# Designing a minibinder against MftE

The target is the mycofactocin biosynthesis peptidyl-dipeptidase MftE, from Mycobacteriaceae.

Target sequence: MNSAYHRRVALRSELGNSTSSQLRDTSPTILIPVGSTEQHGPHLPLDTDTRIATAVARAVTADLDGSDHDQYLLAPAIAYGASGEHEGFAGTVSIGTAALTTVLVEYGRSWKPCARRVVFVNGHGGNLEAMRSAVRLLRTEGRDAAWCPCIAE

Starting binder: MSEWEKLFRIILGYFVEIAKEFIDKHMDAAESSEEVRKLKEKMHKEIDENYELLINADIDKIMGL

In silico complex, binder last:
């Protein structure tokens, strides 16, 4: 087993562990957790959706790390989503569907130089409209983008 | 099976496992009543039902492909 393979495996788990030069000749799939900050009753933390989406994307990245031909990187999570229906509860923070759509579009546009494809891993039901809109636009622009709703519509 | 479908199925499988574990961990720390136990069971059932809806859906439509 050659050292180039081992170096690529060691670098493929999280984006934040990489330098720009380490990514230069790679073509990873980027997994981007998208959550929210909103109430979930008295027993679950405000960042439940963000924590779950991040943990899911991390586990997927680790599971697929054994492939010589596929590279997966976990990006930092987007921790604020569209939670307008919960605004009356302490700690709920909504950035709204329009702003979230813009964030997702610009985030997806940023990856073209170094990523084969981007996949948003959505952990929050309020984000569905923004996800559909952003991914549709990114794909219209010719980008290999997709999203996975962990929550059904 | 397409590359996208494989990825989708892997993501959903981990979601079921991790969401249930997260709920149990946080609610077991607070568990003191039959009401909490029933709420955990309800959330687990909702997670399983959500999985069945998504795994049986049109993958291309779901992922925006």
């Amino acid at each position: 087993m050659n050292s180039a393979y081992h170096r690529r495996v060691a670098l493929r788990s999280e984006l934040g562990n990489s330098t720009s030069s380490q990514l230069r000749d790679t073509s990873p799939t980027i997994l981007i957790p998208v959550g929210s900050t909103e109430q979930h009753g008295p027993h679950l933390p405000l960042d439940t959706d963000t924590r779950i989406a991040t943990a899911v994307a991390r586990a997927v990245t680790a599971d697929l790390d054994g492939s010589d031909h596929d590279q997966y990187l976990l990006a930092p999570a987007i921790a604020y989503g569209a939670s307008g229906e919960h605004e009356g509860f302490a700690g709920t923070v909504s950035i709204g569907t329009a702003a979230l759509t813009t964030v997702l579009v610009e985030y997806g546009r940023s990856w073209k130089p170094c990523a084969r494809r981007v996949v948003f891993v959505n952990g929050h039901g309020g984000n569905l409209e923004a996800m559909r809109s952003a991914v549709r636009l990114l794909r219209t622009e010719g980008r290999d983008a997709a999203w996975c709703p962990c929550i059904a519509e | 099976m397409s590359e996208w479908e494989k990825l989708f199925r892997i993501i959903l499988g981990y979601f079921v496992e991790i969401a249930k574990e997260f709920i149990d961990k946080h609610m077991d720390a607070a568990e003191s009543s039959e009401e909490v136990r029933k709420l955990k069971e309800k959330m687990h059932k909702e997670i399983d039902e959500n999985y069945e809806l998504l795994i049986n859906a049109d993958i291309d439509k779901i992922m925006g492909l």

All structures and binding outcomes here are computed predictions, not measurements.

## Round 1: H26F, L39Y, M63W

The binder changes H to F at position 26, L to Y at 39 and M to W at 63. H26 rests on the target's P45, L39 grazes H43, and M63 touches A146 and pairs backbones with W147.

With these changes, the binder is predicted to grip about as well as the start. F26 and W63 add packing on the target's L44 and W147, but other L44 contacts disappear, perhaps cancelling any benefit. Only improvements carry forward, so the start stays.

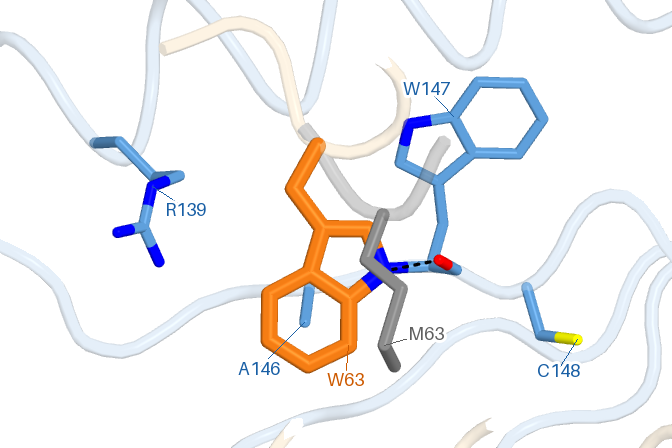
M63W beside the target's A146 and W147, with the old side chain gray, the new one orange and target residues blue. Throughout, dashed lines are the polar contacts of just the one model drawn; the discussion ignores those that don't recur across predictions.

## Round 2: W4Y, I10L, I11V, N50S

The changes are W to Y at position 4, I to L at 10, I to V at 11 and N to S at 50. W4 lies on the target's R117, V119 and A146, both isoleucines touch V60, and N50 hydrogen-bonds to the backbone of C150 and A152.

The predicted outcome against the start is a gain, and all four changes carry forward. Y4 keeps a ring against the target's R117 and adds a hydrogen bond to D144. L10 reaches L64, V11 meets V56, and S50 bonds to the I151 backbone. Tyrosine's hydroxyl plausibly suits its charged surroundings, though no change is tested alone.

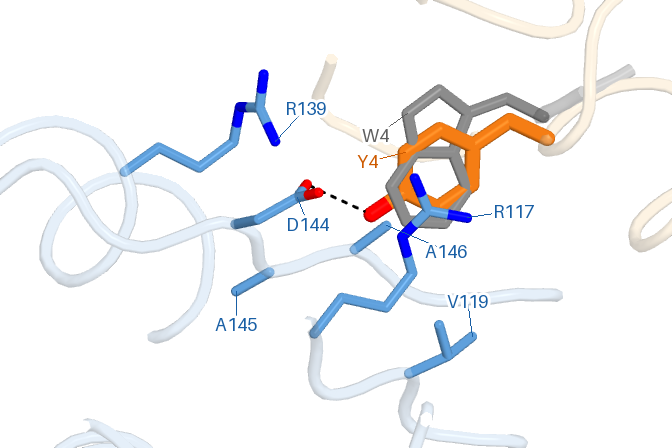
W4Y near the target's R117, D144 and A146.

## Round 3: L7I, F22L, I23L, L54Y

This round changes L to I at position 7, F to L at 22, I to L at 23 and L to Y at 54. L7 touches the target's L31 and V119, F22 covers P45, T48, R51 and I52, I23 grazes L44, and L54 meets P149.

Next to the best design so far, the variant is predicted to bind about equally well. L22 retains only the target's R51, while L23 settles on L44 and helix 1 gains contacts elsewhere, possibly compensating.

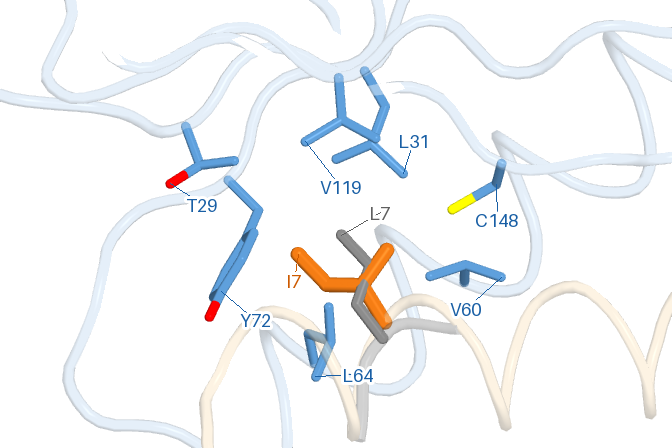
L7I near the target's L31 and V119.

## Round 4: Y4K, I18M, A30N

The binder changes Y to K at position 4, I to M at 18 and A to N at 30. Y4 bonds to the target's D144, I18 sits on A55 and V56, and A30 touches H43.

The modelled complex is less stable. K4 forms a salt bridge with the target's D144 but brings positive charge close to R117 and R139. That repulsion and the missing ring may outweigh the bridge.

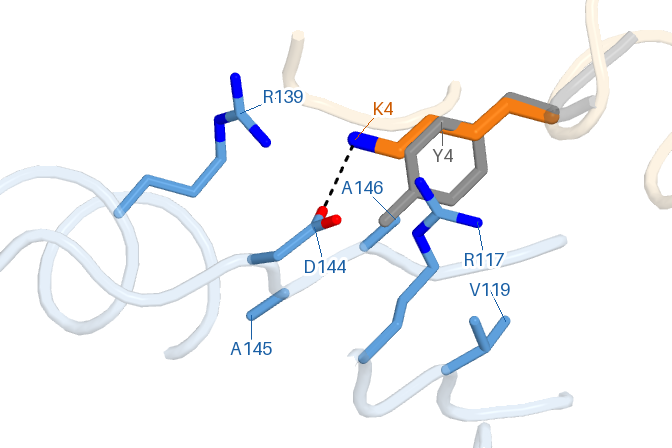
Y4K among the target's R117, R139 and D144.

## Round 5: L7I, M27L, L54Y

L to I at position 7 and L to Y at 54 return, now with M to L at 27. The leucines touch the target's L31, V119 and P149, while M27 contacts H43 and L44.

This binder is predicted to grip better, and it becomes the best design so far. I7, L27 and Y54 keep the target's V119, H43 and P149, respectively. They add no partners themselves, so the gain may reflect better seating of helix 1, where E3, Y4 and K6 pick up packing.

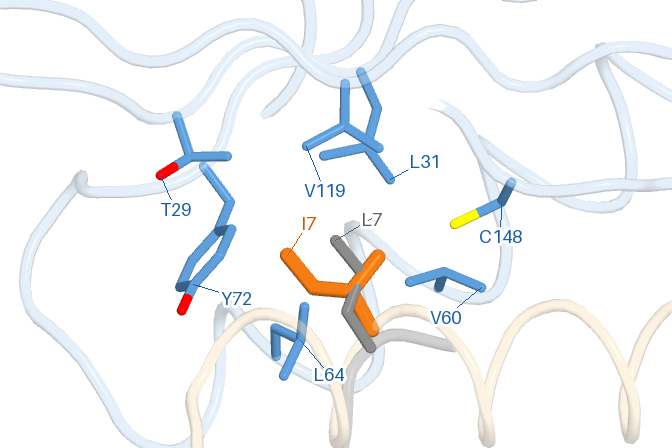
L7I beside the target's L31, Y72 and V119.

## Round 6: L12A, F22R, I47L

The changes are L to A at position 12, F to R at 22 and I to L at 47. F22 covers the patch around the target's T48, while L12 and I47 only brush P149 and A152.

Against the best design so far, the predicted outcome is a large loss. R22 loses the target's P45 and T48 and places its charge beside R51. Since leucine is tolerated here in round 3, repulsion seems a likelier cause than lost packing alone.

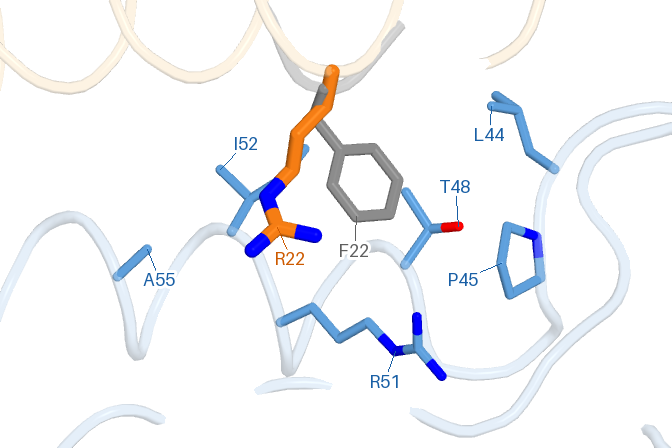
F22R near the target's T48, R51 and I52.

## Round 7: F8Y, F15W, K25Y

This round changes F to Y at position 8, F to W at 15 and K to Y at 25. F8 touches the target's C148 and P149, F15 sits between I52 and C150–A152, and K25 has no lasting contact.

The variant is predicted to bind about equally well. W15 trades the target's I52 for V56 and bonds to the C150 backbone, suggesting room for a larger ring.

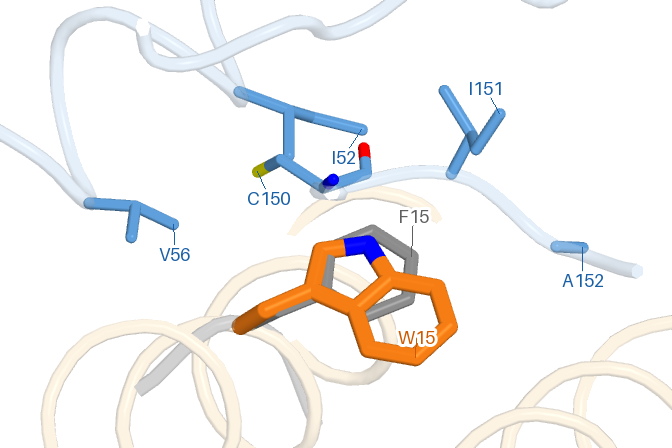
F15W among the target's I52, V56 and C150–A152.

## Round 8: F22M, S50G, Y54H, M63W

The binder changes F to M at position 22, S to G at 50, Y to H at 54 and M to W at 63. The old residues engage the target's T48 patch, I151 backbone, P149 and W147, respectively.

The computed complex is far less stable. M22 covers less surface, G50 loses the hydrogen bond, and W63 loses the pairing with the target's W147. W63 is tolerated in round 1, so weakening several anchors together may be the cause.

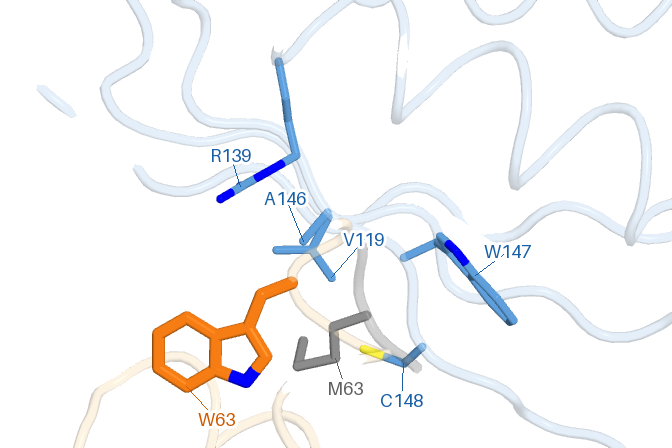
M63W near the target's A146 and W147.

## Round 9: E3Q, F15N, F22L, V36E

The changes are E to Q at position 3, F to N at 15, F to L at 22 and V to E at 36. E3 bonds to the target's Y72, both phenylalanines flank I52, and V36 touches H43.

The predicted grip is worse. Q3, N15 and E36 all add hydrogen bonds, but neither N15 nor L22 reaches the target's I52. Polar contacts apparently do not replace the hydrophobic packing.

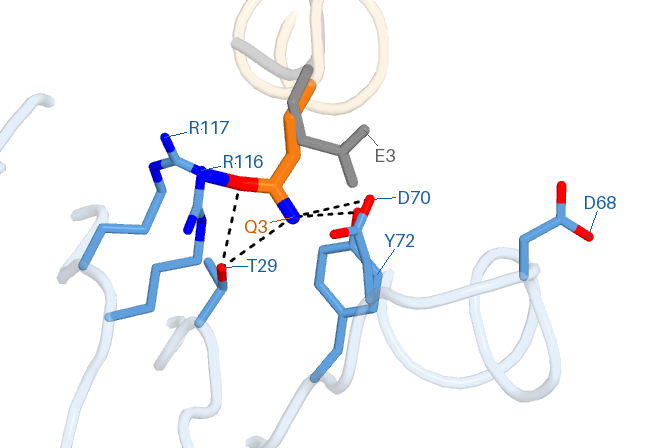
E3Q near the target's D70, Y72 and R117.

## Round 10: L10V, Y14W, F15L

This round changes L to V at position 10, Y to W at 14 and F to L at 15. L10 and Y14 share the target's V60 and D63, and F15 spans I52 to A152.

The predicted result is a loss. W14 preserves tyrosine's contacts, but V10 keeps only the target's V60, and L15 misses I52 and A152. The smaller side chains probably fill their sites less well.

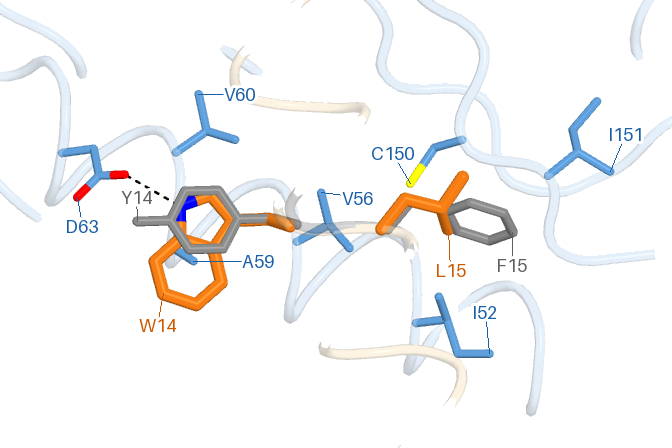
Y14W and F15L near the target's V56, V60, D63 and I151.

## Round 11: F15Q, F22Y, V36R

The binder changes F to Q at position 15, F to Y at 22 and V to R at 36. The rings flank the target's I52, and V36 rests on H43.

This variant is predicted to bind far worse. Y22 keeps all of phenylalanine's partners, so suspicion falls on polar Q15 in a hydrophobic site and on R36, which leaves the target's H43.

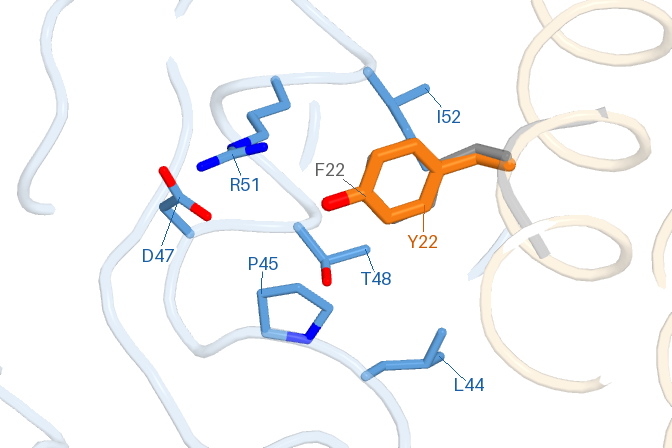
F22Y near the target's P45, T48, R51 and I52.

## Round 12: I18R, F22H, M63L

The changes are I to R at position 18, F to H at 22 and M to L at 63. I18 lies on the target's A55 and V56, F22 on the T48 patch, and M63 on A146 and W147.

The modelled complex is about equally stable. H22 preserves the ring's contacts and bonds to the target's T48, perhaps offsetting L63's loss of W147. R18 still packs, presumably through its hydrocarbon stem.

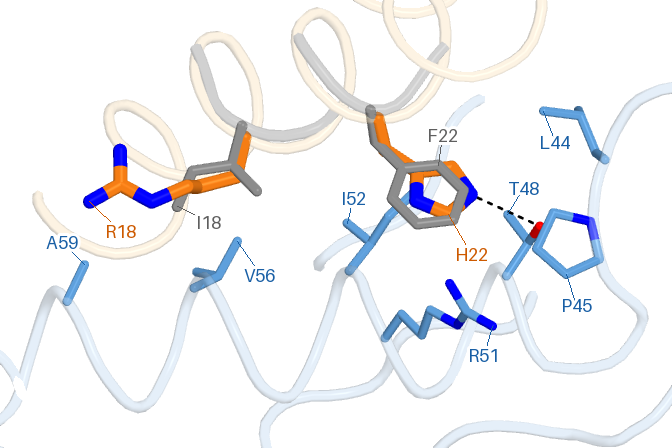
F22H and I18R near the target's T48, R51 and V56.

## Round 13: F15L, Y54Q, L65Y

This round changes F to L at position 15, Y to Q at 54 and L to Y at 65. F15 touches the target's I52 and C150–A152, Y54 meets P149, and L65 brushes R139, A145 and A146.

The binder is predicted to grip worse. Q54 adds a bond to the target's I151 backbone, but L15 again misses I52, and the W147 backbone pairing with the binder's M63 breaks. Either loss could contribute.

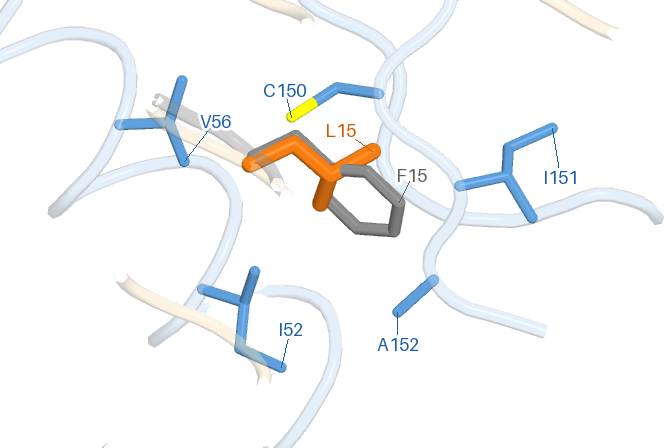
F15L near the target's I52 and C150–A152.

## Round 14: K6R, I7V, Y14P, G64N

The binder changes K to R at position 6, I to V at 7, Y to P at 14 and G to N at 64. These residues contact the target's L64, V119, A59/V60/D63 and R139, respectively.

The computed outcome is a large loss. P14 hardly reaches the target. Proline lacks the backbone NH a helix needs, so it probably distorts helix 1 as well as removing a ring.

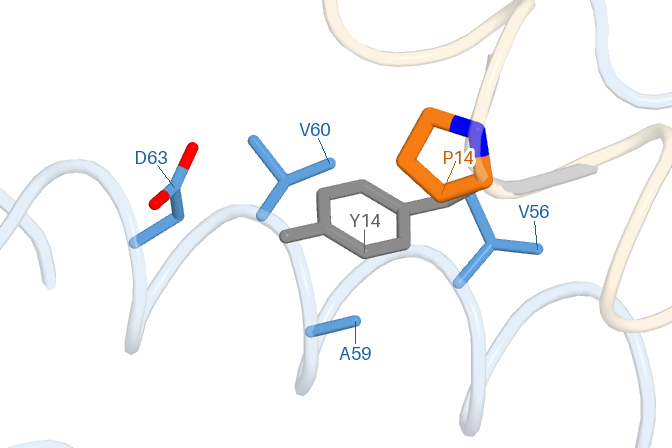
Y14P near the target's A59, V60 and D63.

## Round 15: Y4I, F15P, A19P

The changes are Y to I at position 4, F to P at 15 and A to P at 19. Y4 bonds to the target's D144, while F15 and A19 touch I52.

The variant is predicted to bind far worse, with no reliable placement on the target. Two prolines a turn apart likely break helix 1.

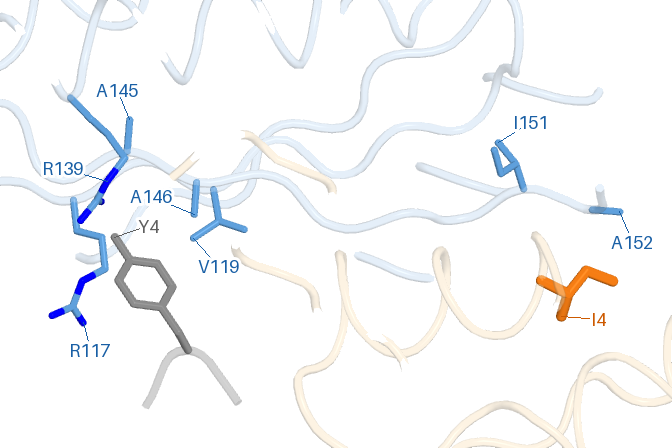
Y4I near the target's R117 and A146, with the variant laid onto the earlier design's pose.

## Round 16: K6R, F8K, Y14F, L53D

This round changes K to R at position 6, F to K at 8, Y to F at 14 and L to D at 53. K6 touches the target's L64, F8 meets C148 and P149, Y14 bonds to D63, and L53 grazes E153.

Predicted stability is about unchanged. F14 keeps its packing without the hydrogen bond, suggesting the ring matters more, although R6's new salt bridge to the target's D68 could mask a cost.

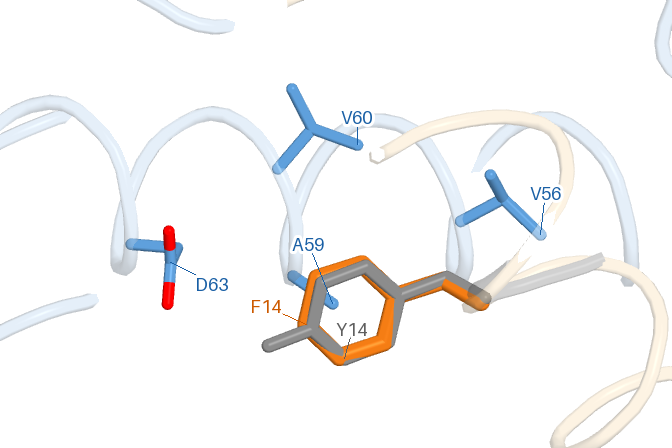
Y14F near the target's A59, V60 and D63.

## Round 17: Y4L, I7A, F15A

The binder changes Y to L at position 4, I to A at 7 and F to A at 15. Y4 and I7 share the target's V119, and F15 spans I52 to A152.

The predicted grip is worse. L4 keeps only the target's R117, A7 leaves V119, and A15 keeps only C150, probably leaving both sites underfilled.

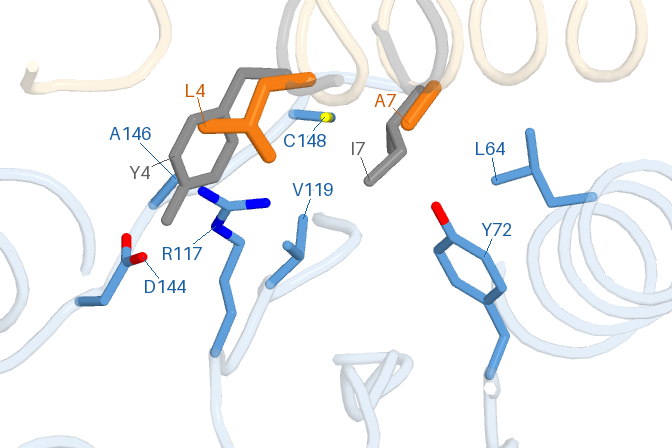
Y4L and I7A near the target's R117, V119 and D144.

## What the target wants from a binder

The best design overall comes from round 5 and carries W4Y, L7I, I10L, I11V, M27L, N50S and L54Y.

Final binder: MSEYEKIFRLVLGYFVEIAKEFIDKHLDAAESSEEVRKLKEKMHKEIDESYELYINADIDKIMGL

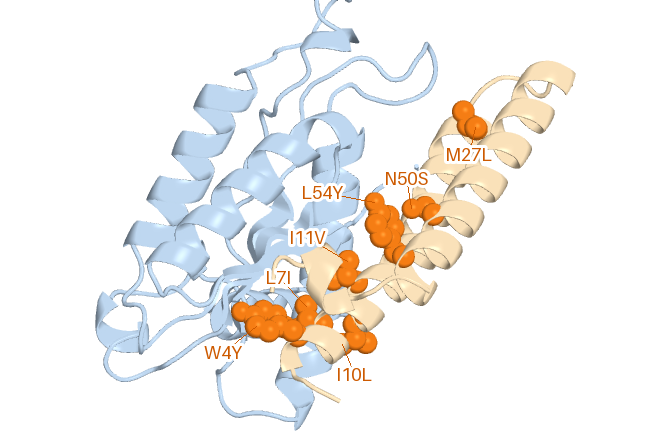
The final complex, with the target pale blue, the binder pale orange and side chains that differ from the start as orange spheres.

The predictions favor an unbroken first helix with a largely hydrophobic face. Binder position 15 appears to need a large aromatic, F or W, beside the target's C150–A152. Every variant without one is predicted to bind worse, though always alongside other changes. Tyrosine suits position 4 near the target's D144, and aliphatic residues at 7, 10 and 11 cover V119, V60 and V56. Position 14 suits a ring over V60, while position 22 accepts F, H or, in one setting, L beside R51.

Beyond that helix, the favored design holds the target's I151 backbone with S50, P149 with Y54, and W147 through backbone bonds from positions 62 and 63. The predictions argue against prolines in helix 1, positive charge at 4 or 22 near target arginines, and trading hydrophobic packing for extra hydrogen bonds.